Mutating an antibody against an HTH domain-containing protein

The target is an HTH domain-containing protein from Enterobacteriaceae.

Target sequence: MFERQTRGSRMISIIIELYQSGSNTIDTLEEKFNVGTRTIYRDLEQLEPMVIRTSKGTYGLTTHVYRVLSRFIPNNTPD

Starting antibody Fv, numbered sequentially along each chain: VH: QVQLVQSGAEVKKPGASVKVSCKASGYSIDDASMHWVRQAPGQGLEYMGWIMPVFDLTNYAQKFQGRVTMTRDTSISTVYMEVRRLRSDDTAVYYCATLTSWSDVWGQGTLVTVSS VL: DIVMTQSPSSLSASVGDRVTITCRASQNIGENLHWYQHEPGKAPKLLIYAADDLQGGVTSRFSGSGSGTDFTLTISTLQPEDFATYYCLQYYDFSYTFGGGTKVDIK

Every structure and binding outcome here is a computed prediction, not a measurement.

Q: Heavy-chain T100, in CDR-H3, rests against target E48. Does T100L cost us any predicted binding?

A: Yes, predicted binding is lost, and the model cannot place the variant reliably. Leucine is larger than threonine and lacks its hydroxyl, so it may be a poor neighbour for a charged glutamate.

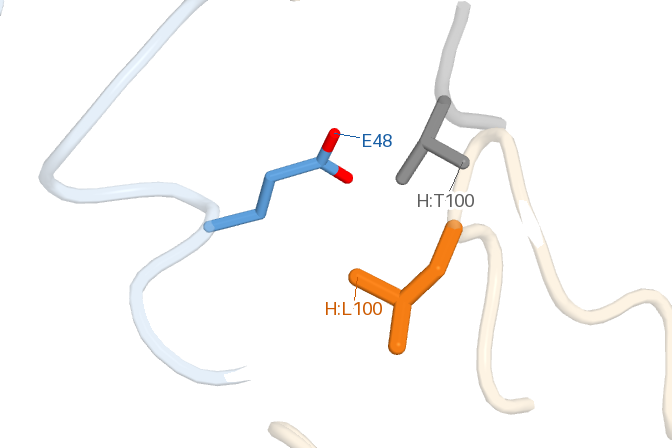
Heavy-chain T100L beside target E48, with the old side chain gray, the new one orange and target residues blue. Throughout, dashed lines are the polar contacts of just the one model drawn; the text goes by what most predictions agree on, which may be fewer bonds.

Q: Heavy-chain F55 contacts target M11 and L47, while heavy-chain L57 has no steady partner. Light-chain A50 grazes target R53, and light-chain F94 contacts target M50, H64 and V65. Are heavy-chain F55L and L57Y with light-chain A50K and F94L likely to strengthen binding?

A: No, they probably weaken it greatly, and no dependable pose emerges. Shrinking both phenylalanines could loosen hydrophobic packing, and lysine could repel target R53, but the effects cannot be separated.

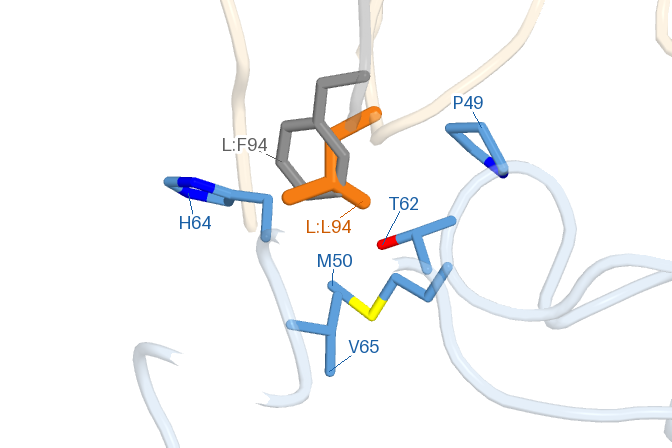
Light-chain F94L with target P49, M50, T62, H64 and V65.

Q: Heavy-chain S103 just brushes target E45. True or false: S103Y would boost predicted affinity.

A: False; predicted affinity stays about level. The tyrosine finds no steady partner. Elsewhere, light-chain contacts form and heavy-chain contacts fade, perhaps cancelling out. We keep the starting design.

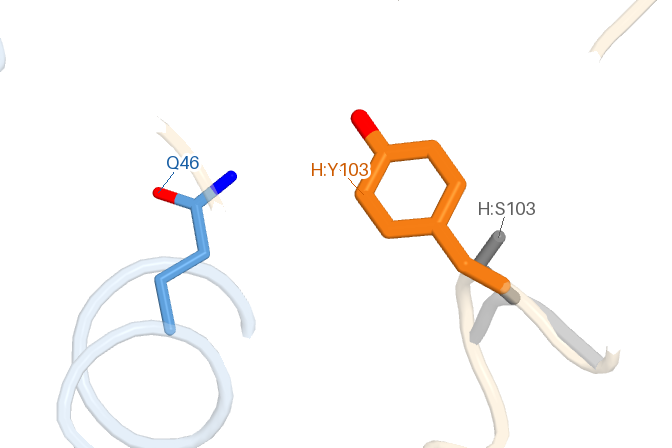
Heavy-chain S103Y near target Q46, with the old binder laid onto the new pose.

Q: Heavy-chain D30 makes a backbone hydrogen bond with target Q46. Light-chain Y49 hydrogen-bonds to target R53, light-chain A50 grazes that arginine, and light-chain Y92 contacts target T63. Is heavy-chain D30T with light-chain Y49Q, A50Q and Y92G worth synthesizing for tighter binding?

A: Yes, likely worth it: predicted binding improves, making this the best design so far. Heavy-chain T30 and light-chain Q49 have no steady contacts, and light-chain G92 only skims target I52. However, light-chain Q50 now hydrogen-bonds to target R53, light-chain E31 forms a salt bridge with it, and light-chain N32 bonds to its backbone. This polar network may outweigh the lost contacts, though no single mutation can take the credit.

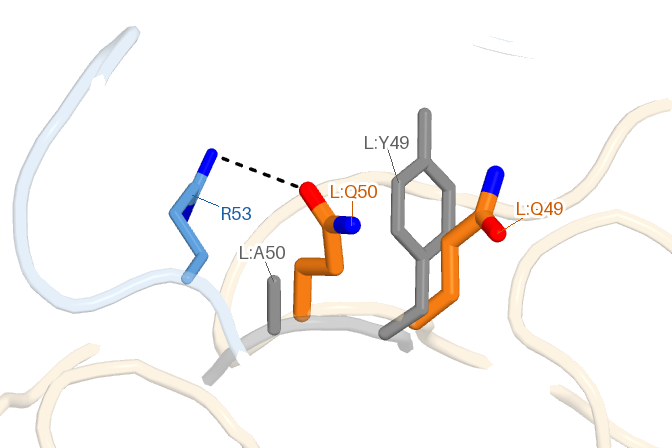
Light-chain A50Q and Y49Q with target R53, the old binder laid onto the new pose.

Q: Heavy-chain F55 now lies against target I12, I15, L47 and M50, and light-chain G92 skims target I52. Does heavy-chain F55S with light-chain G92L improve predicted binding, or is it a liability?

A: It is a large predicted liability, with no trustworthy pose. Serine probably cannot cover the hydrophobic patch as the ring does, although the added leucine may contribute too.

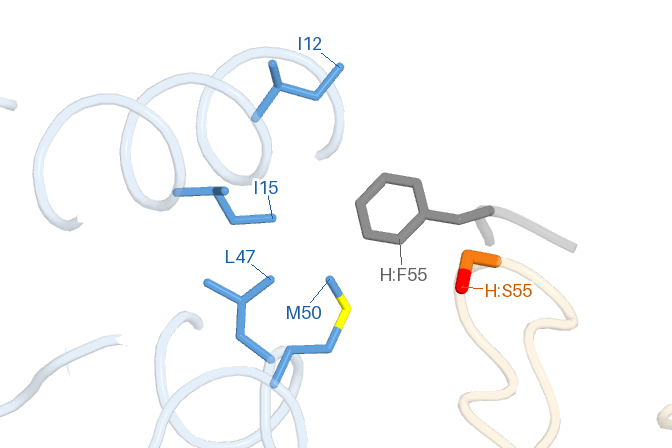
Heavy-chain F55S with target I12, I15, L47 and M50.

Q: Heavy-chain V54 and T100 lightly touch target M11 and E48, respectively. Light-chain G92 skims target I52, and light-chain Y96 rests on target P49. Would I regret ordering heavy-chain V54A and T100D with light-chain G92D and Y96W?

A: Probably; predicted binding gets far worse and the placement is uncertain. Aspartate near target E48 could be repelled, and tryptophan could crowd target P49, but neither is tested alone.

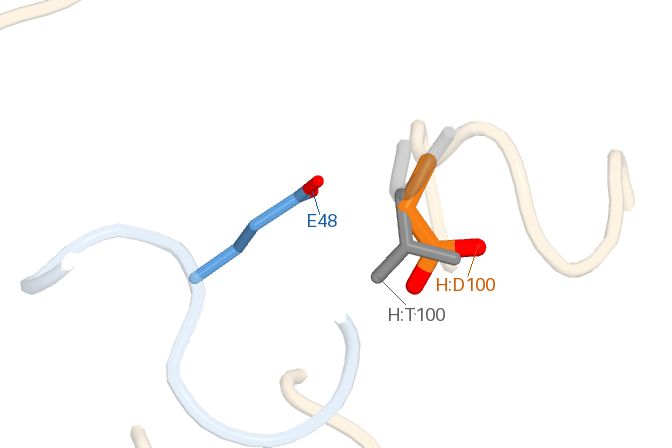
Heavy-chain T100D beside target E48, with the variant laid onto the earlier design's pose.

Q: Light-chain F94, in CDR-L3, contacts target H64 and V65. Does F94I cost us anything in modelled binding?

A: No, modelled binding improves, and this becomes the best design so far. Isoleucine keeps the contact with target H64. Light-chain D93 gains a hydrogen bond to that histidine's backbone, and light-chain N32 settles against target I52, though heavy-chain F55 loses target I15. A compact, branched hydrophobic side chain may let the light chain sit more snugly.

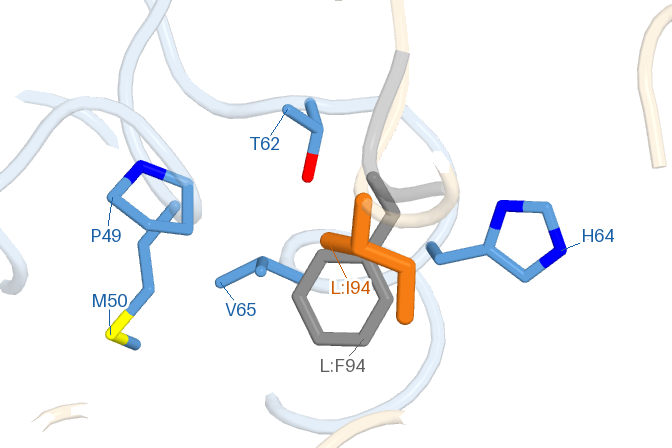
Light-chain F94I with target P49, M50, T62, H64 and V65.

Q: Light-chain D53 forms salt bridges with target R53 and K56, and light-chain D93 bonds to the backbone of target H64. Are D53W and D93Y likely to strengthen binding?

A: No, they are predicted to weaken it sharply, leaving no reliable pose. Exchanging small acids for bulky aromatics removes the charge pairing and may disrupt the backbone bond; either could matter.

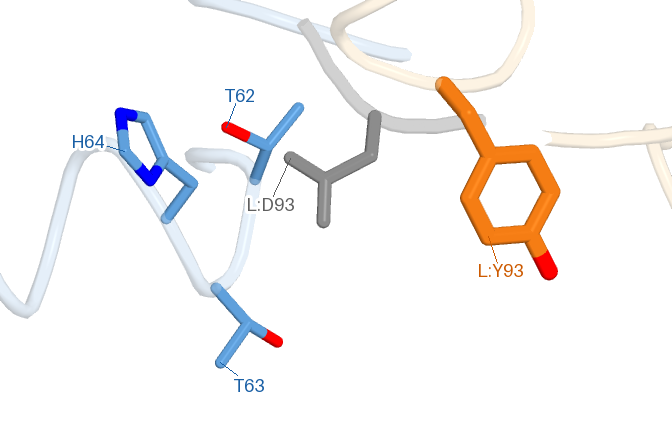
Light-chain D93Y with target T62, T63 and H64.

Q: Heavy-chain S33 and L57 brush target P49 and M50, respectively. True or false: S33T with L57F would raise predicted affinity.

A: False; it is expected to stay about level. Both larger side chains press more fully against those same partners, so extra contact does not guarantee a gain. Neither mutation is kept.

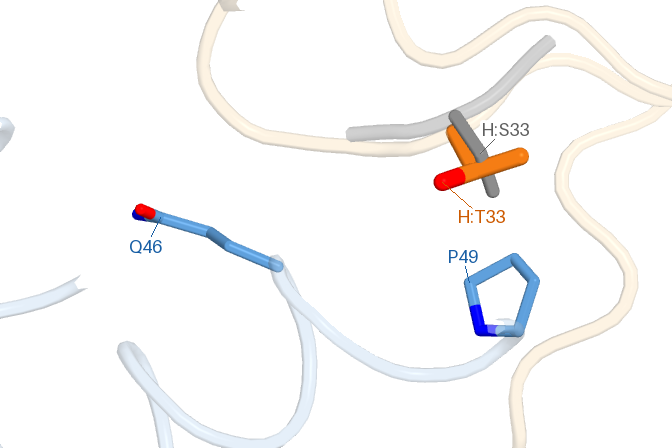
Heavy-chain S33T with target Q46 and P49.

Q: Heavy-chain S101 hydrogen-bonds to target E48 through both backbone and side chain. Is S101T worth making for tighter binding?

A: Probably not; predicted binding looks unchanged, so serine stays. Threonine preserves the bonds and adds some packing against target E48. The shared hydroxyl and backbone seem to do the useful work.

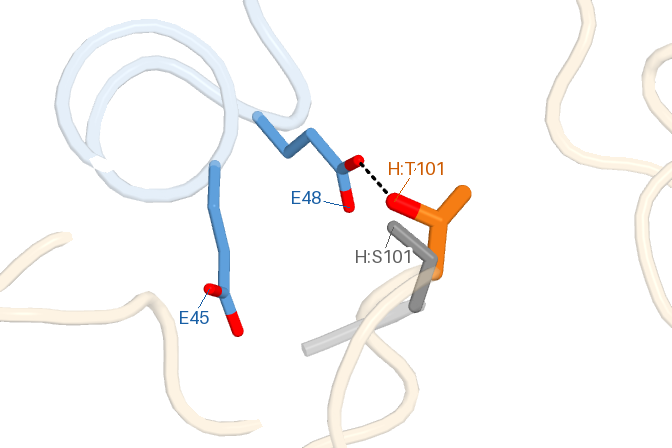
Heavy-chain S101T with target E45 and E48.

Q: Light-chain Q49, a framework residue, has no steady target contact. Does the reversion Q49Y help predicted binding, or is it a liability?

A: Neither; it is predicted to be about neutral, and glutamine stays. Tyrosine does not recover its bond to target R53, suggesting that the earlier gain owed little to this position.

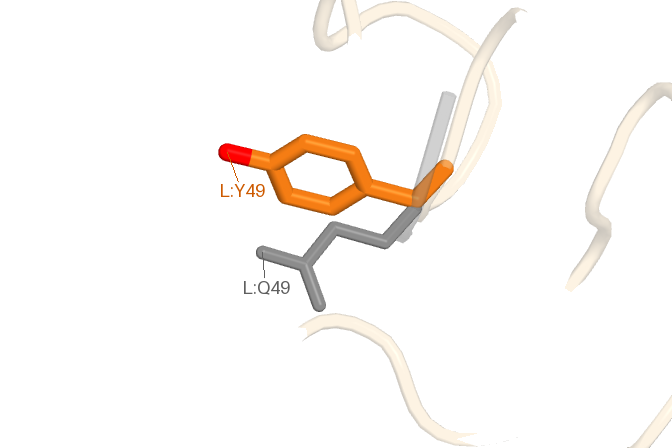
Light-chain Q49Y, with no target residue close enough to draw.

Q: Heavy-chain D31 pairs with target R7 and contacts target Q46, while heavy-chain W50 rests on target P49. Light-chain N32 contacts target I52 and the R53 backbone, and light-chain I94 contacts target H64. Would I regret ordering heavy-chain D31Q and W50Y with light-chain N32Q and I94S?

A: Probably; predicted binding gets worse. Heavy-chain Y50 and light-chain Q32 retain the old contacts, and light-chain S94 hydrogen-bonds to target T62 and the P49 backbone. But the salt bridges from heavy-chain position 31 and light-chain E31 disappear, as does the packing at position 94 against target H64. The new bonds may not repay those losses.

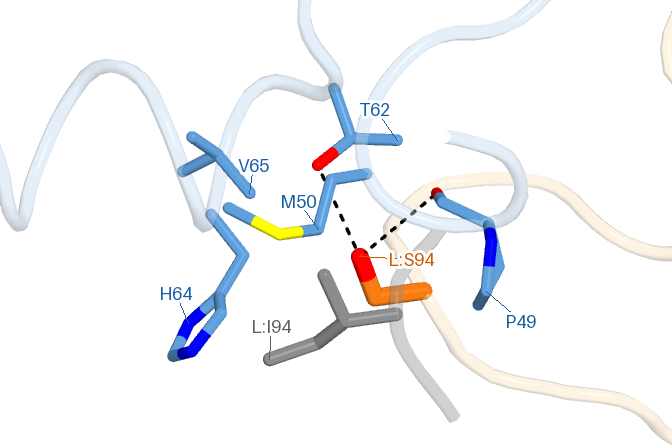
Light-chain I94S with target P49, M50, T62, H64 and V65.

Q: Light-chain D53 pairs with target R53 and K56, light-chain Y91 and G92 skim target I52, and light-chain I94 contacts target H64. Do D53F, Y91N, G92L and I94R cost us predicted binding?

A: Yes, a great deal, and the model finds no convincing pose. Lost salt bridges and a long, charged arginine in a hydrophobic spot are plausible causes, though neither is isolated.

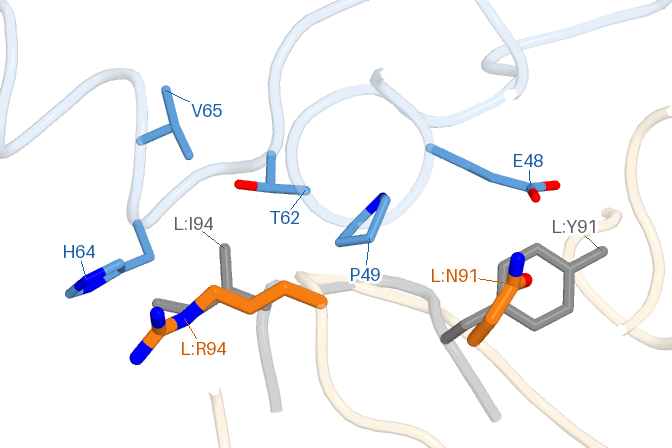
Light-chain I94R and Y91N with target E48, P49, T62, H64 and V65.

Q: Heavy-chain V54 contacts target M11, and heavy-chain W102 lies against target E45. Are V54L and W102H likely to strengthen binding?

A: No, they are probably neutral, and we keep neither. Leucine grazes target R7 and M11, while histidine only brushes target E45. The large tryptophan ring appears dispensable, at least in this combination.

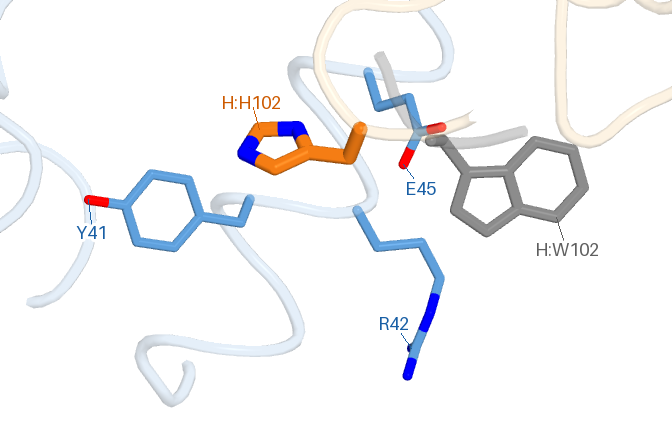
Heavy-chain W102H with target Y41, R42 and E45.

Q: Light-chain N32, Q50 and D53 all engage target R53, with N32 also contacting target I52 and D53 reaching target K56. Light-chain Y96 grazes target E48 and P49. True or false: N32Y, Q50A, D53N and Y96S would boost predicted affinity.

A: False; predicted affinity drops steeply, and the pose is unresolved. Much of the polar network around target R53 changes at once, which could explain the loss.

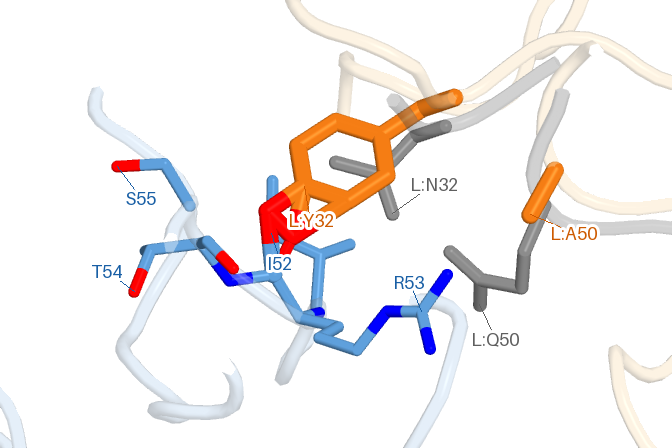
Light-chain N32Y and Q50A with target I52, R53, T54 and S55.

Q: Heavy-chain M52 nestles against target L47, P49 and M50, and heavy-chain W102 contacts target E45. Is M52E with W102S worth synthesizing?

A: No, it is predicted to bind far worse. Serine hydrogen-bonds to target E45, but glutamate retains only a faint contact with target M50. Placing a charge on this hydrophobic patch is the likelier cause, since histidine was tolerated at heavy-chain 102, though serine could also hurt.

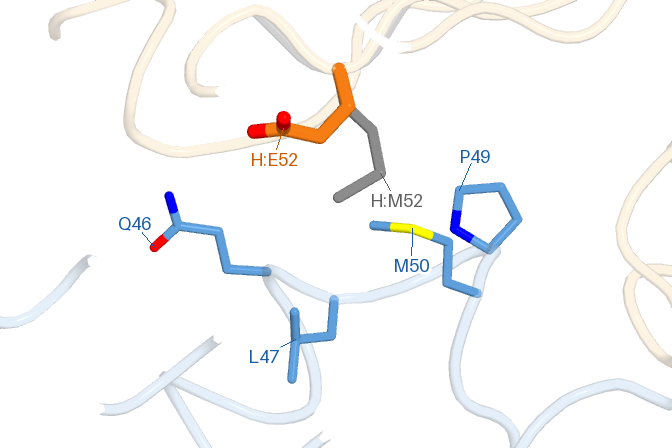
Heavy-chain M52E with target Q46, L47, P49 and M50.

Q: Light-chain N32 contacts target I52 and hydrogen-bonds to the target R53 backbone. Does N32Y alone improve predicted binding, or is it a liability?

A: It is a severe predicted liability, with no credible pose. Glutamine preserved these contacts earlier, so the site seems to suit an amide better than a bulky ring. This mutation could by itself account for the loss in the earlier variant containing it.

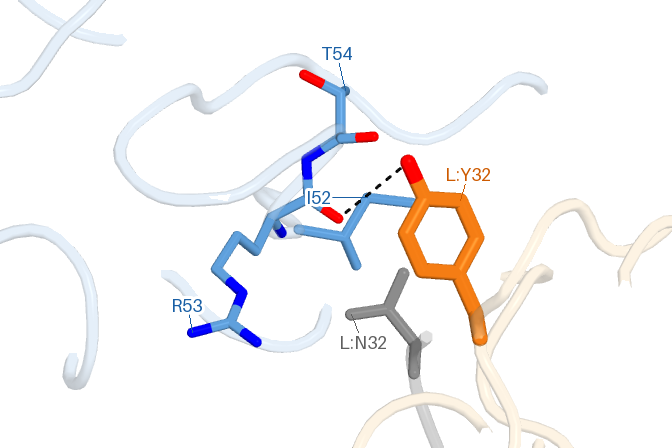
Light-chain N32Y with target I52, R53 and T54.

Q: In CDR-H3, heavy-chain L99 grazes target E48 and heavy-chain D104 has no steady partner. Would I regret ordering L99I with D104S?

A: No, predicted binding improves, and both mutations are kept. Neither new residue holds a steady target contact. Heavy-chain F55 trades target M11 for I15, and some light-chain contacts fade, so the contacts do not explain the gain. A change in loop shape, or less negative charge near target E45 and E48, might contribute.

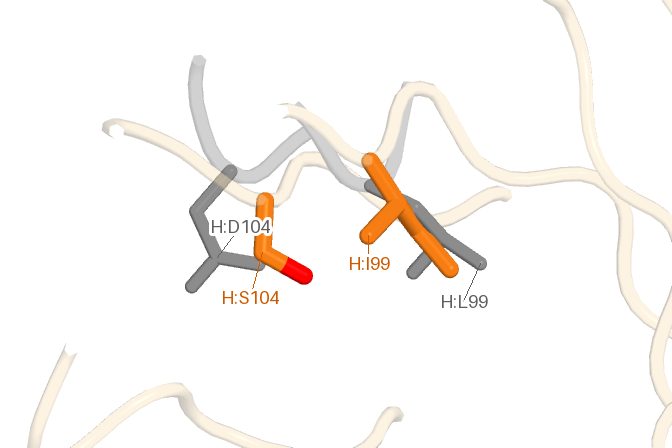
Heavy-chain L99I and D104S, with no target residue close enough to draw.

That variant is the best overall, carrying heavy-chain D30T, L99I and D104S and light-chain Y49Q, A50Q, Y92G and F94I. It is predicted to bind far better than the starting design, with moderate confidence in the modelled interface.

Final sequence: VH: QVQLVQSGAEVKKPGASVKVSCKASGYSITDASMHWVRQAPGQGLEYMGWIMPVFDLTNYAQKFQGRVTMTRDTSISTVYMEVRRLRSDDTAVYYCATITSWSSVWGQGTLVTVSS VL: DIVMTQSPSSLSASVGDRVTITCRASQNIGENLHWYQHEPGKAPKLLIQQADDLQGGVTSRFSGSGSGTDFTLTISTLQPEDFATYYCLQYGDISYTFGGGTKVDIK

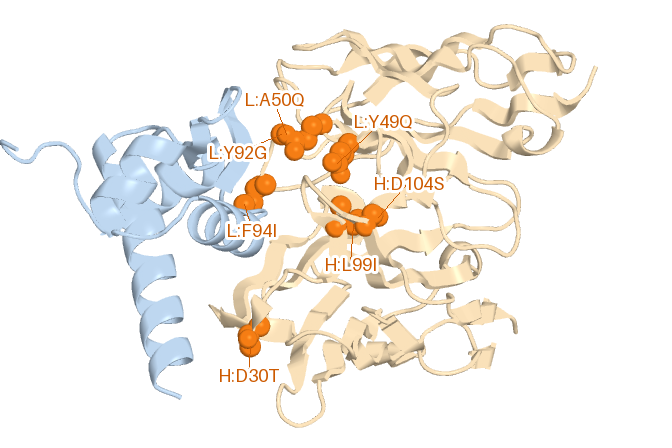
The final complex, with the target pale blue, the binder pale orange and side chains that differ from the start as orange spheres.

The predictions favor hydrophobic cover for target I15, L47, P49 and M50, supplied by heavy-chain W50, M52, F55 and L57 and light-chain Y96. Against target H64, they prefer isoleucine to phenylalanine at light-chain 94.

Around that patch, they favor matched polar partners: small hydroxyl residues at heavy-chain 100 and 101 for target E45 and E48, an acid at heavy-chain 31 for target R7, and light-chain E31 with the amides N32 and Q50 for target R53.

They most clearly disfavor tyrosine at light-chain 32 and leucine at heavy-chain 100. Less certainly, because the mutations came in groups, they argue against charged or small polar residues at heavy-chain 52 and 55, and against replacing light-chain D53, even though its salt bridges are not steady features of the final model.